Designing a minibinder against a Bacillaceae protein-tyrosine-phosphatase

Target phosphatase sequence: MIDIHCHILPGMDDGPKHIEESVEMAENAVSQGINTIIATPHHLNGSYDNYKPDIITAVAQLNDRLQADNIPLTILPGQETRINGEFVTDLENNQLLPLNETSSYLLVELPANHVPRYTKQLLFDLQLQNIKPIIVHPERNKEIIENPNILYDLSVMAA

Starting binder sequence: QKHRKRSYDIRLLIADGKLYALASIGGKFSTNKVELTREQLKKLINGDDEVPESKENIVDEVF

Structure prediction before any mutation:
């Protein structure tokens, strides 16, 4: 079983503070039948900035520790980035991390209080570059809570 | 005020002009996907339903 959205890297966001907590999370994941986790720390969310090279380094360090402790879990790189106006430029410059680094799937977080008016165009532009956006926890967005059909409208016109 | 009844967060995939939910198993973010109708989307956002089960997944496209 694979978990593709997990805050497991130590000291990078509001997940574990120390590597021992990350190891405990890894042990719990294995006990539930998980053998692969894609680590997706927050990026550009106003509180945490976790750039691609730092994520790759942290993934390698955690995998080394899991191997040393004989924990049968593989950590792969990913990123949970807050939507912003530089998103397409950052993608073109190879500065964002899709799931497993090389896939077409990119986690996108919306702000809590509104859906930015550029969101539809941005999601369309990502798909033109063969990126398939995954919107995480949209039920925490106030505008979406008030009108869930916004999400459907974002998807239908992106043909 | 509505309270969320579901124990896990939602993940929505936009691909090929469609909206999919990524299924959760025991609160874990799964690779399985299911296309949503407008009514299913509304229920999921309001916490009134669970993500439907599906055998279709994104594993081969991620790995």
């Amino acid at each position: 079983m694979i978990d593709i959205h997990c805050h497991i890297l130590p000291g990078m966001d509001d997940g574990p503070k120390h590597i021992e907590e990350s190891v405990e999370m890894a042990e719990n994941a294995v006990s539930q039948g998980i053998n692969t986790i894609i680590a997706t720390p927050h990026h550009l969310n106003g509180s945490y900035d976790n750039y691609k090279p730092d994520i790759i380094t942290a993934v390698a360090q955690l995998n080394d520790r899991l191997q040393a402790d004989n924990i049968p879990l593989t950590i792969l790189p990913g990123q949970e980035t807050r939507i912003n106006g530089e998103f397409v430029t950052d993608l073109e410059n190879n500065q964002l991390l899709p799931l497993n680094e090389t896939s077409s799937y990119l986690l996108v977080e919306l702000p809590a209080n509104h859906v930015p008016r550029y969101t539809k165009q941005l999601l369309f532009d990502l798909q033109l570059q063969n990126i398939k956006p995954i919107i995480v926890h949209p039920e925490r967005n106030k505008e979406i809570i008030e009108n869930p059909n916004i999400l459907y409208d974002l998807s239908v016109m992106a043909a | 005020q509505k309270h969320r009844k579901r124990s896990y967060d939602i993940r929505l995939l936009i691909a090929d002009g469609k909206l999919y939910a990524l299924a959760s198993i025991g609160g874990k973010f799964s690779t399985n996907k299911v296309e949503l109708t407008r009514e299913q989307l509304k229920k999921l956002i309001n916490g009134d339903d669970e993500v439907p089960e599906s055998k279709e997944n994104i594993v081969d496209e991620v790995f």

At the site, the binder's first strand pairs with the target's P133–H137 stretch, its helix lies against target P148–Y152, and its loops reach the target's N-terminus and Y105. All structures and outcomes here are computed, not measured. Each design makes swaps in the parent sequence, meaning the best binder so far.

Problem: Do K28→H, S30→V and S54→A weaken the interaction?

Solution: No, it is predicted to tighten. In a binder loop, H28 hydrogen-bonds to target D3 and Q32, which lysine only grazed, and V30 meets target M1. A54 makes no lasting contact. The better-anchored loop plausibly explains the gain, and all three swaps enter the parent sequence.

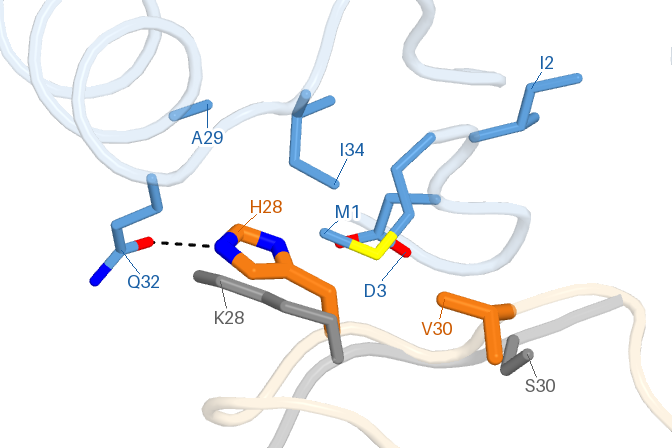
K28→H and S30→V near target M1, D3 and Q32, with old side chains gray, new ones orange and target residues blue. Each close-up shows one of several predicted models, with close polar atoms joined by dashes; the text follows the consensus of the predictions, so the two can differ.

Problem: How does the design with D9→Y, L36→F, L41→W and E61→Y fare?

Solution: It is predicted to fare far worse. Replacing the two acids removes salt bridges to target R140 and K132. W41 adds contact with target S155, but Y9 and F36 find no steady partner, and the binder shifts.

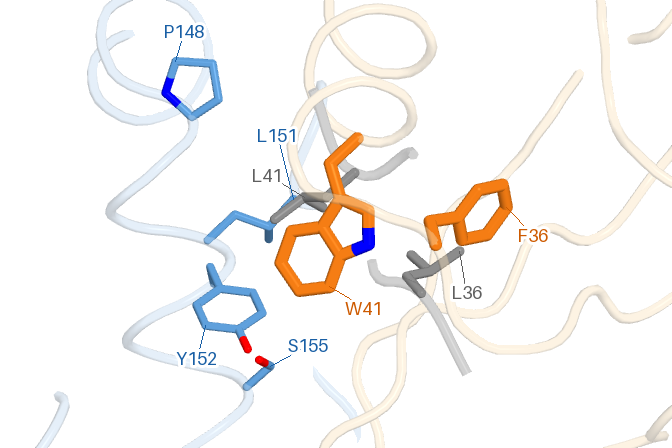
L41→W and L36→F with target L151, Y152 and S155.

Problem: Are I10→Y, L12→A and L13→F deleterious to binding?

Solution: Yes, in the model. Y10 loses its hold on target H137, and F13 takes over L12's place against target I135, P138 and L151. The strand slips by one residue, perhaps because alanine fills that hydrophobic spot poorly.

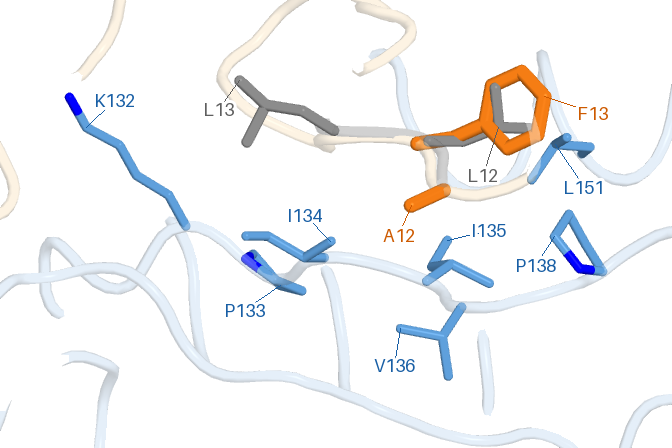
L13→F and L12→A with target I135, P138 and L151.

Problem: Predict the consequence of I14→S, D16→V and T37→Q for target engagement.

Solution: Probably much weaker engagement, with no reliable placement of the binder. D16 and T37 hardly reached the target, whereas I14 nestled against target P133, L154 and S155, making the small, polar serine the likeliest cause.

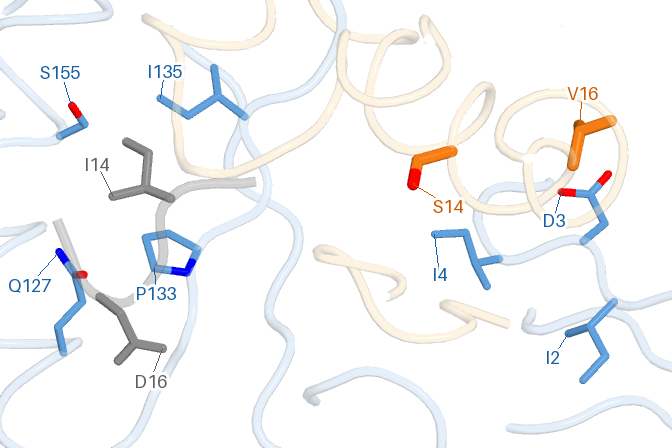
I14→S and D16→V laid onto the parent's pose, with target Q127, P133 and S155.

Problem: What happens to binding with I14→L, T31→Y and I58→V?

Solution: It likely drops sharply. L14 keeps isoleucine's contacts, Y31 remains peripheral, and the shorter V58 draws back from target Y105. These modest changes do not explain so large a loss.

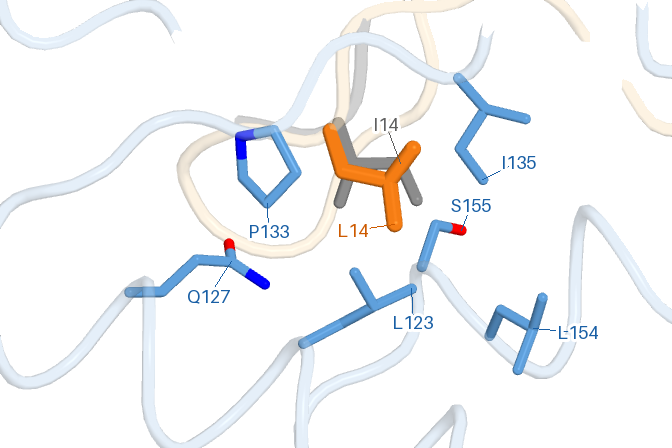
I14→L with target P133, I135, L154 and S155.

Problem: Do K18→L, L22→I, F29→Y and I45→E weaken the interaction?

Solution: Yes, greatly by prediction, and no dependable complex emerges. The binder helix's I45 sat among target P138, I144, P148 and L151, beside E139. Glutamate probably suits this greasy, acid-flanked patch badly, though the other swaps may contribute.

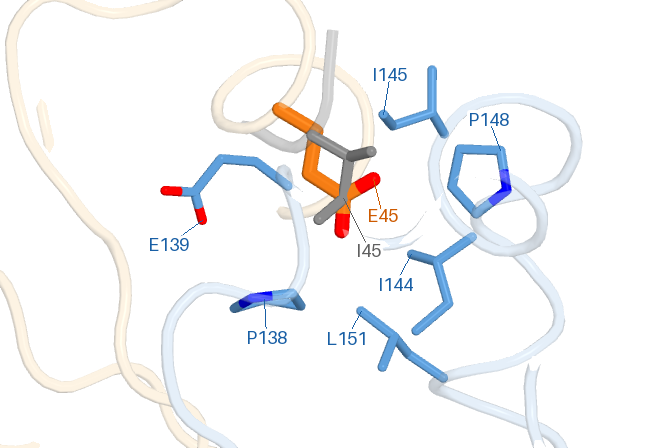
I45→E with target P138, E139, I144 and P148.

Problem: How does the design with R11→E, I25→V, L41→Y and V62→I fare?

Solution: It is predicted to fare better. Y41 keeps leucine's contacts with target L151 and Y152 and adds a hydrogen bond to the target's P148 backbone, a plausible source of the gain. E11 still bonds to target H5, V25 touches M1, and I62 holds N100 through its backbone. All four join the parent sequence.

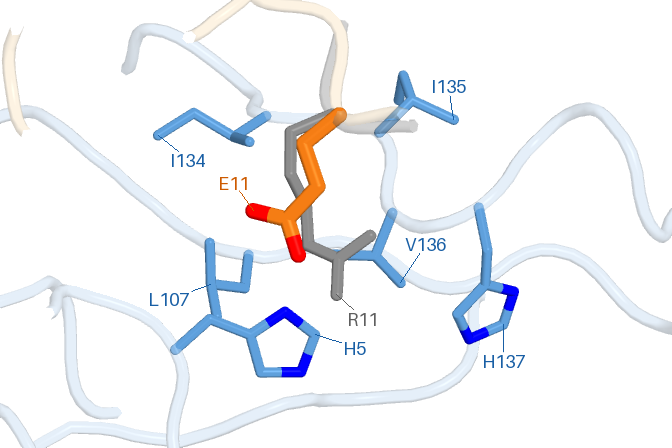
R11→E with target H5 and V136.

Problem: Are Y8→F, I10→V, E11→K and H28→Q deleterious to binding?

Solution: Yes, they are predicted to be. F8 lies away from the interface, while V10 and K11 keep their hydrogen bonds. Q28 gives up histidine's bonds to target D3 and Q32, which may be the main cost.

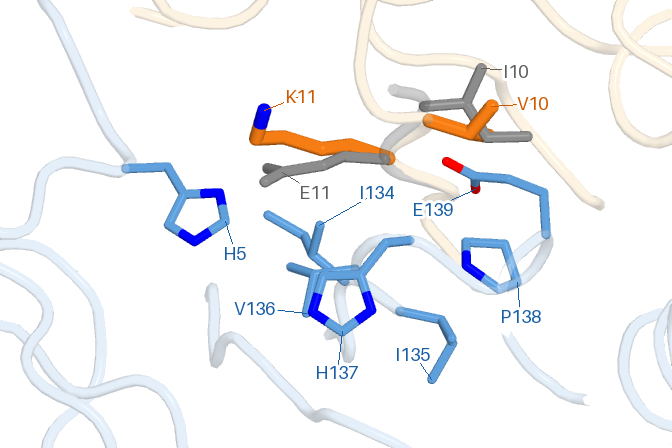
I10→V and E11→K with target H5, H137 and P138.

Problem: Predict the consequence of E11→I, V30→L and T31→I for target engagement.

Solution: Probably weaker engagement. I11 cannot supply glutamate's hydrogen bond to target H5. L30 moves from target M1 to I4 and I31 reaches target I2, but binder F29 loses its backbone pairing with target I4.

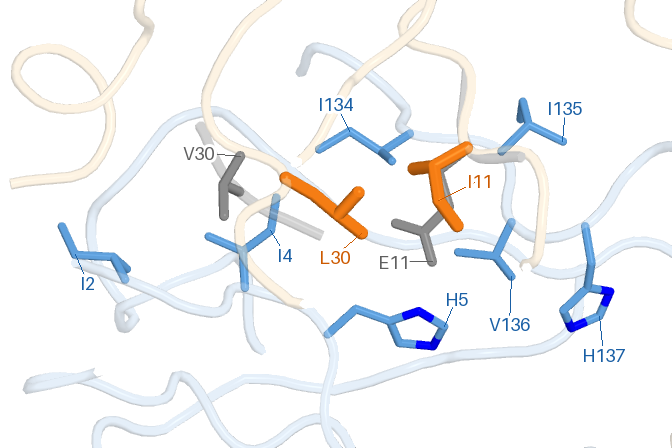
E11→I and V30→L with target I4, H5 and V136.

Problem: What happens to binding with E11→L, D16→L, Y41→I and E61→R?

Solution: It likely falls steeply. Although L16 gains a backbone bond to target Q127, the other swaps forfeit hydrogen bonds to target H5, P148 and Y105. R61 also replaces the salt-bridge partner of target K132 with a like charge.

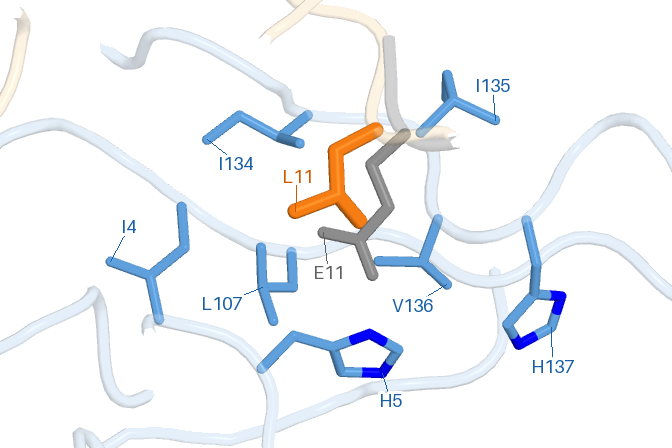
E11→L with target I4, H5, I134 and V136.

Problem: Do K18→I, R38→F and Y41→W weaken the interaction?

Solution: Yes, the predicted weakening is large. F38 still lies against target Y152 but cannot replace arginine's salt bridge to D153 or hydrogen bond to N149. W41 loses tyrosine's bond to target P148 and retains only L151. Position 18 stays marginal.

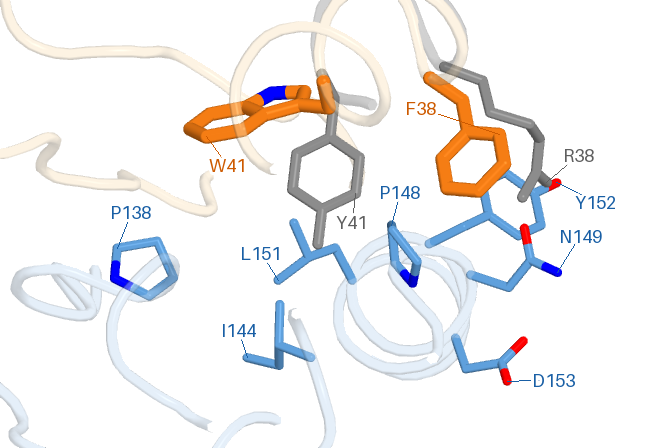
R38→F and Y41→W with target P148, L151, Y152 and D153.

Problem: How does the design with L13→A, L19→D, I45→Q and E61→L fare?

Solution: Far worse in the model, which cannot place it convincingly. Binder L13 covered target Y105 and I134, L19 met Y152, and I45 filled the patch around P138. Shrinking these or making them polar, while removing E61's salt bridge, probably strips away too much.

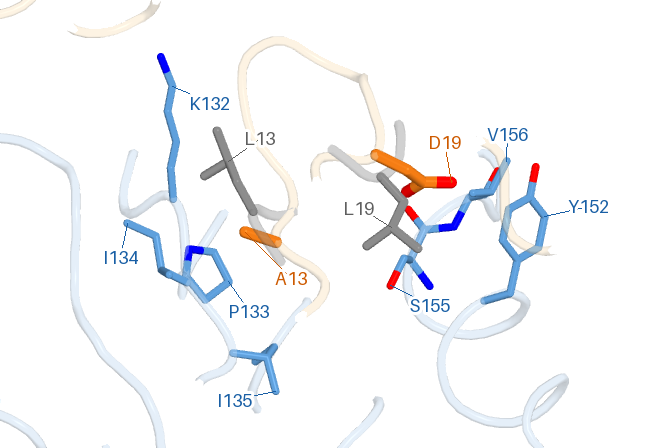
L13→A and L19→D laid onto the parent's pose, with target I134, Y152 and S155.

Problem: Are E11→R, H28→R and F63→L deleterious to binding?

Solution: No, together they are predicted to be neutral. R11 preserves the bond to target H5, and R28 bonds to target Q32 while forming a salt bridge with D3. L63 keeps target I2 but loses L76. The parent sequence stays.

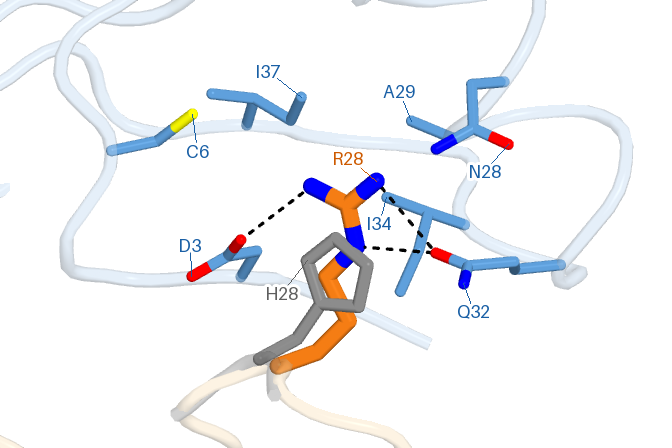
H28→R with target D3, Q32 and I34.

Problem: Predict the consequence of V25→M, F29→Y, L36→V and I45→G for target engagement.

Solution: Probably much weaker engagement. M25 still meets target M1, Y29 trades a backbone bond with target I4 for one with D3, and V36 is out of reach. Glycine vacates I45's hydrophobic patch, likely the greatest loss.

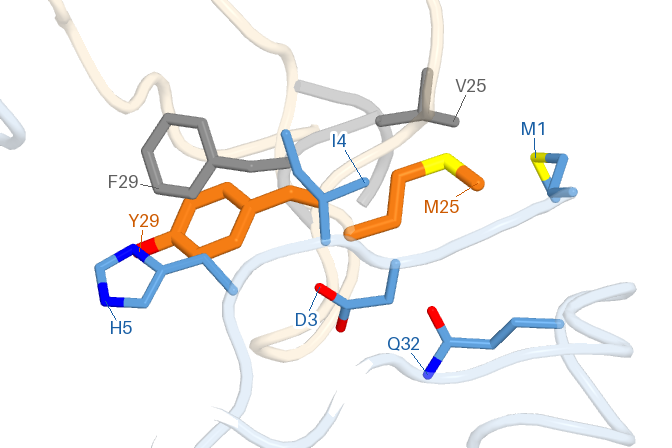
F29→Y and V25→M with target M1, D3, I4 and H5.

Problem: What happens to binding with V30→I, R38→F, Y41→R and I62→T?

Solution: It likely goes far down. I30 keeps target M1, but T62 loses the bond to target N100. F38 and R41 surrender the helix's links to target D153 and P148, suggesting that arginine and an aromatic ring are not interchangeable here.

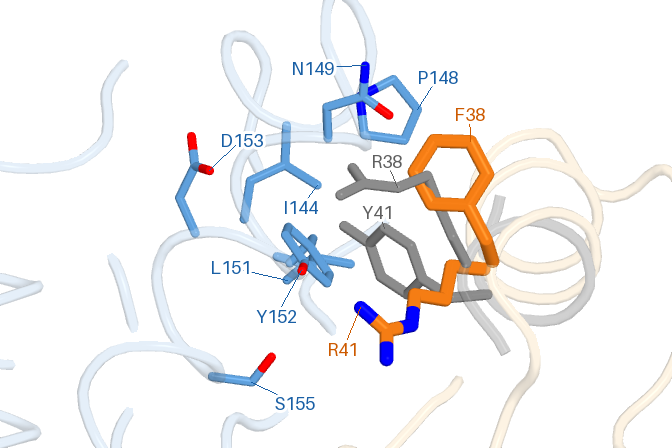
Y41→R and R38→F with target P148, Y152 and D153.

Problem: Do L12→D, A15→M and Y41→M weaken the interaction?

Solution: Yes, a large loss is expected. D12 turns toward target H5, and the strand slips so that L13 and M15 take the places of L12 and I14. Aspartate presumably avoids leucine's hydrophobic seat. M41 keeps tyrosine's packing without its hydrogen bond.

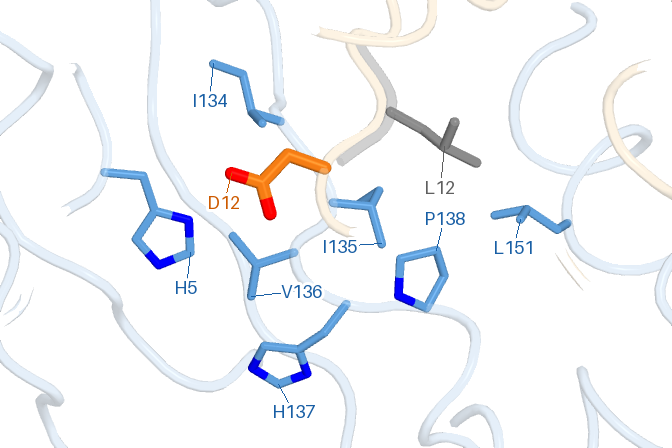
L12→D with target H5, I134, V136 and P138.

Problem: How does the design with D9→E, E61→K and F63→W fare?

Solution: It is predicted to fare far worse. W63 reaches further, to target T36 and I38, but the binder shifts. E9 misses aspartate's salt bridge to target R140, and K61 cannot pair with the likewise positive target K132.

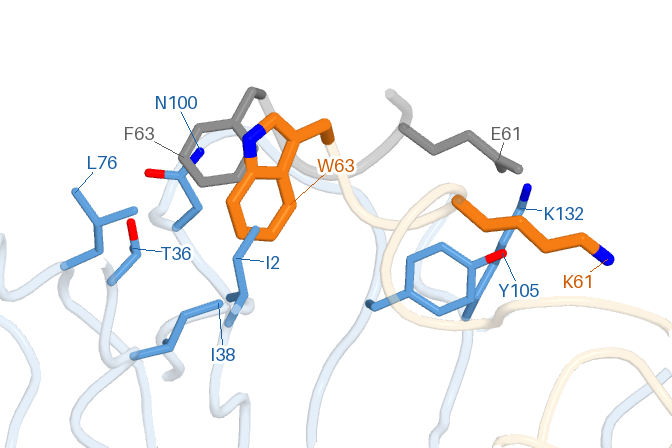
F63→W and E61→K with target T36, I38, Y105 and K132.

Problem: Are L12→Y, F29→M, K42→H and E61→D deleterious to binding?

Solution: No, they appear neutral in the model. Y12 keeps the strand pairing and adds target L151, M29 adds a backbone bond to target D3, and H42 bonds to target N149. D61 retains target Y105. These gains may offset lost links to target K132, H137 and R140. The parent sequence stays.

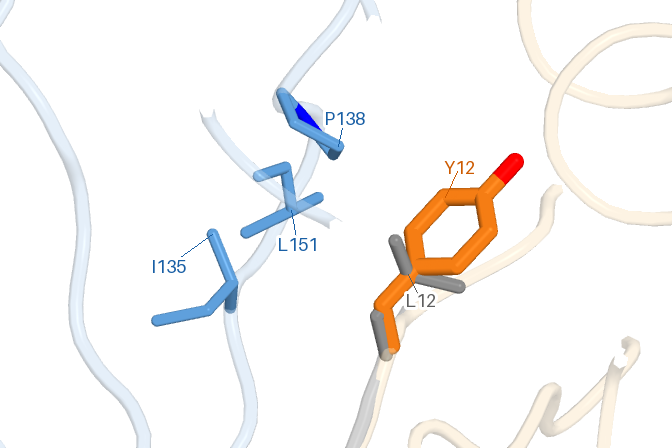
L12→Y with target I135, P138 and L151.

The best design carries R11→E, I25→V, K28→H, S30→V, L41→Y, S54→A and V62→I. It has a confidently modelled interface and is predicted to bind far better than the start.

Final binder sequence: QKHRKRSYDIELLIADGKLYALASVGGHFVTNKVELTREQYKKLINGDDEVPEAKENIVDEIF

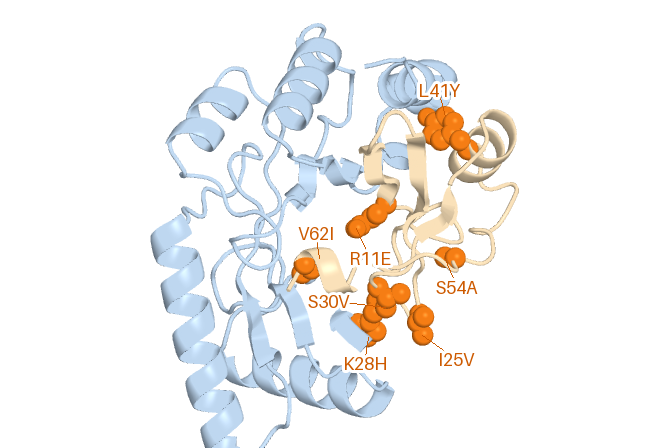
The final complex, with the target pale blue, the binder pale orange and changed side chains as orange spheres.

Because swaps came in groups, preferences at single positions are inferences. The predictions favor a binder strand paired with target P133–H137, with sizeable hydrophobic side chains at 12 and 13, isoleucine at 14, and a hydrogen-bonding residue at 11 for target H5. On the binder helix they favor R38 for target D153, Y41 for the P148 backbone, and I45 for the neighboring hydrophobic patch. In the loops they favor histidine or arginine at 28 for target D3 and Q32, and an acid at 61 near target Y105 and K132. They disfavor tiny or polar replacements at 12, 14 and 45, phenylalanine at 38, tryptophan at 41 and positive charge at 61.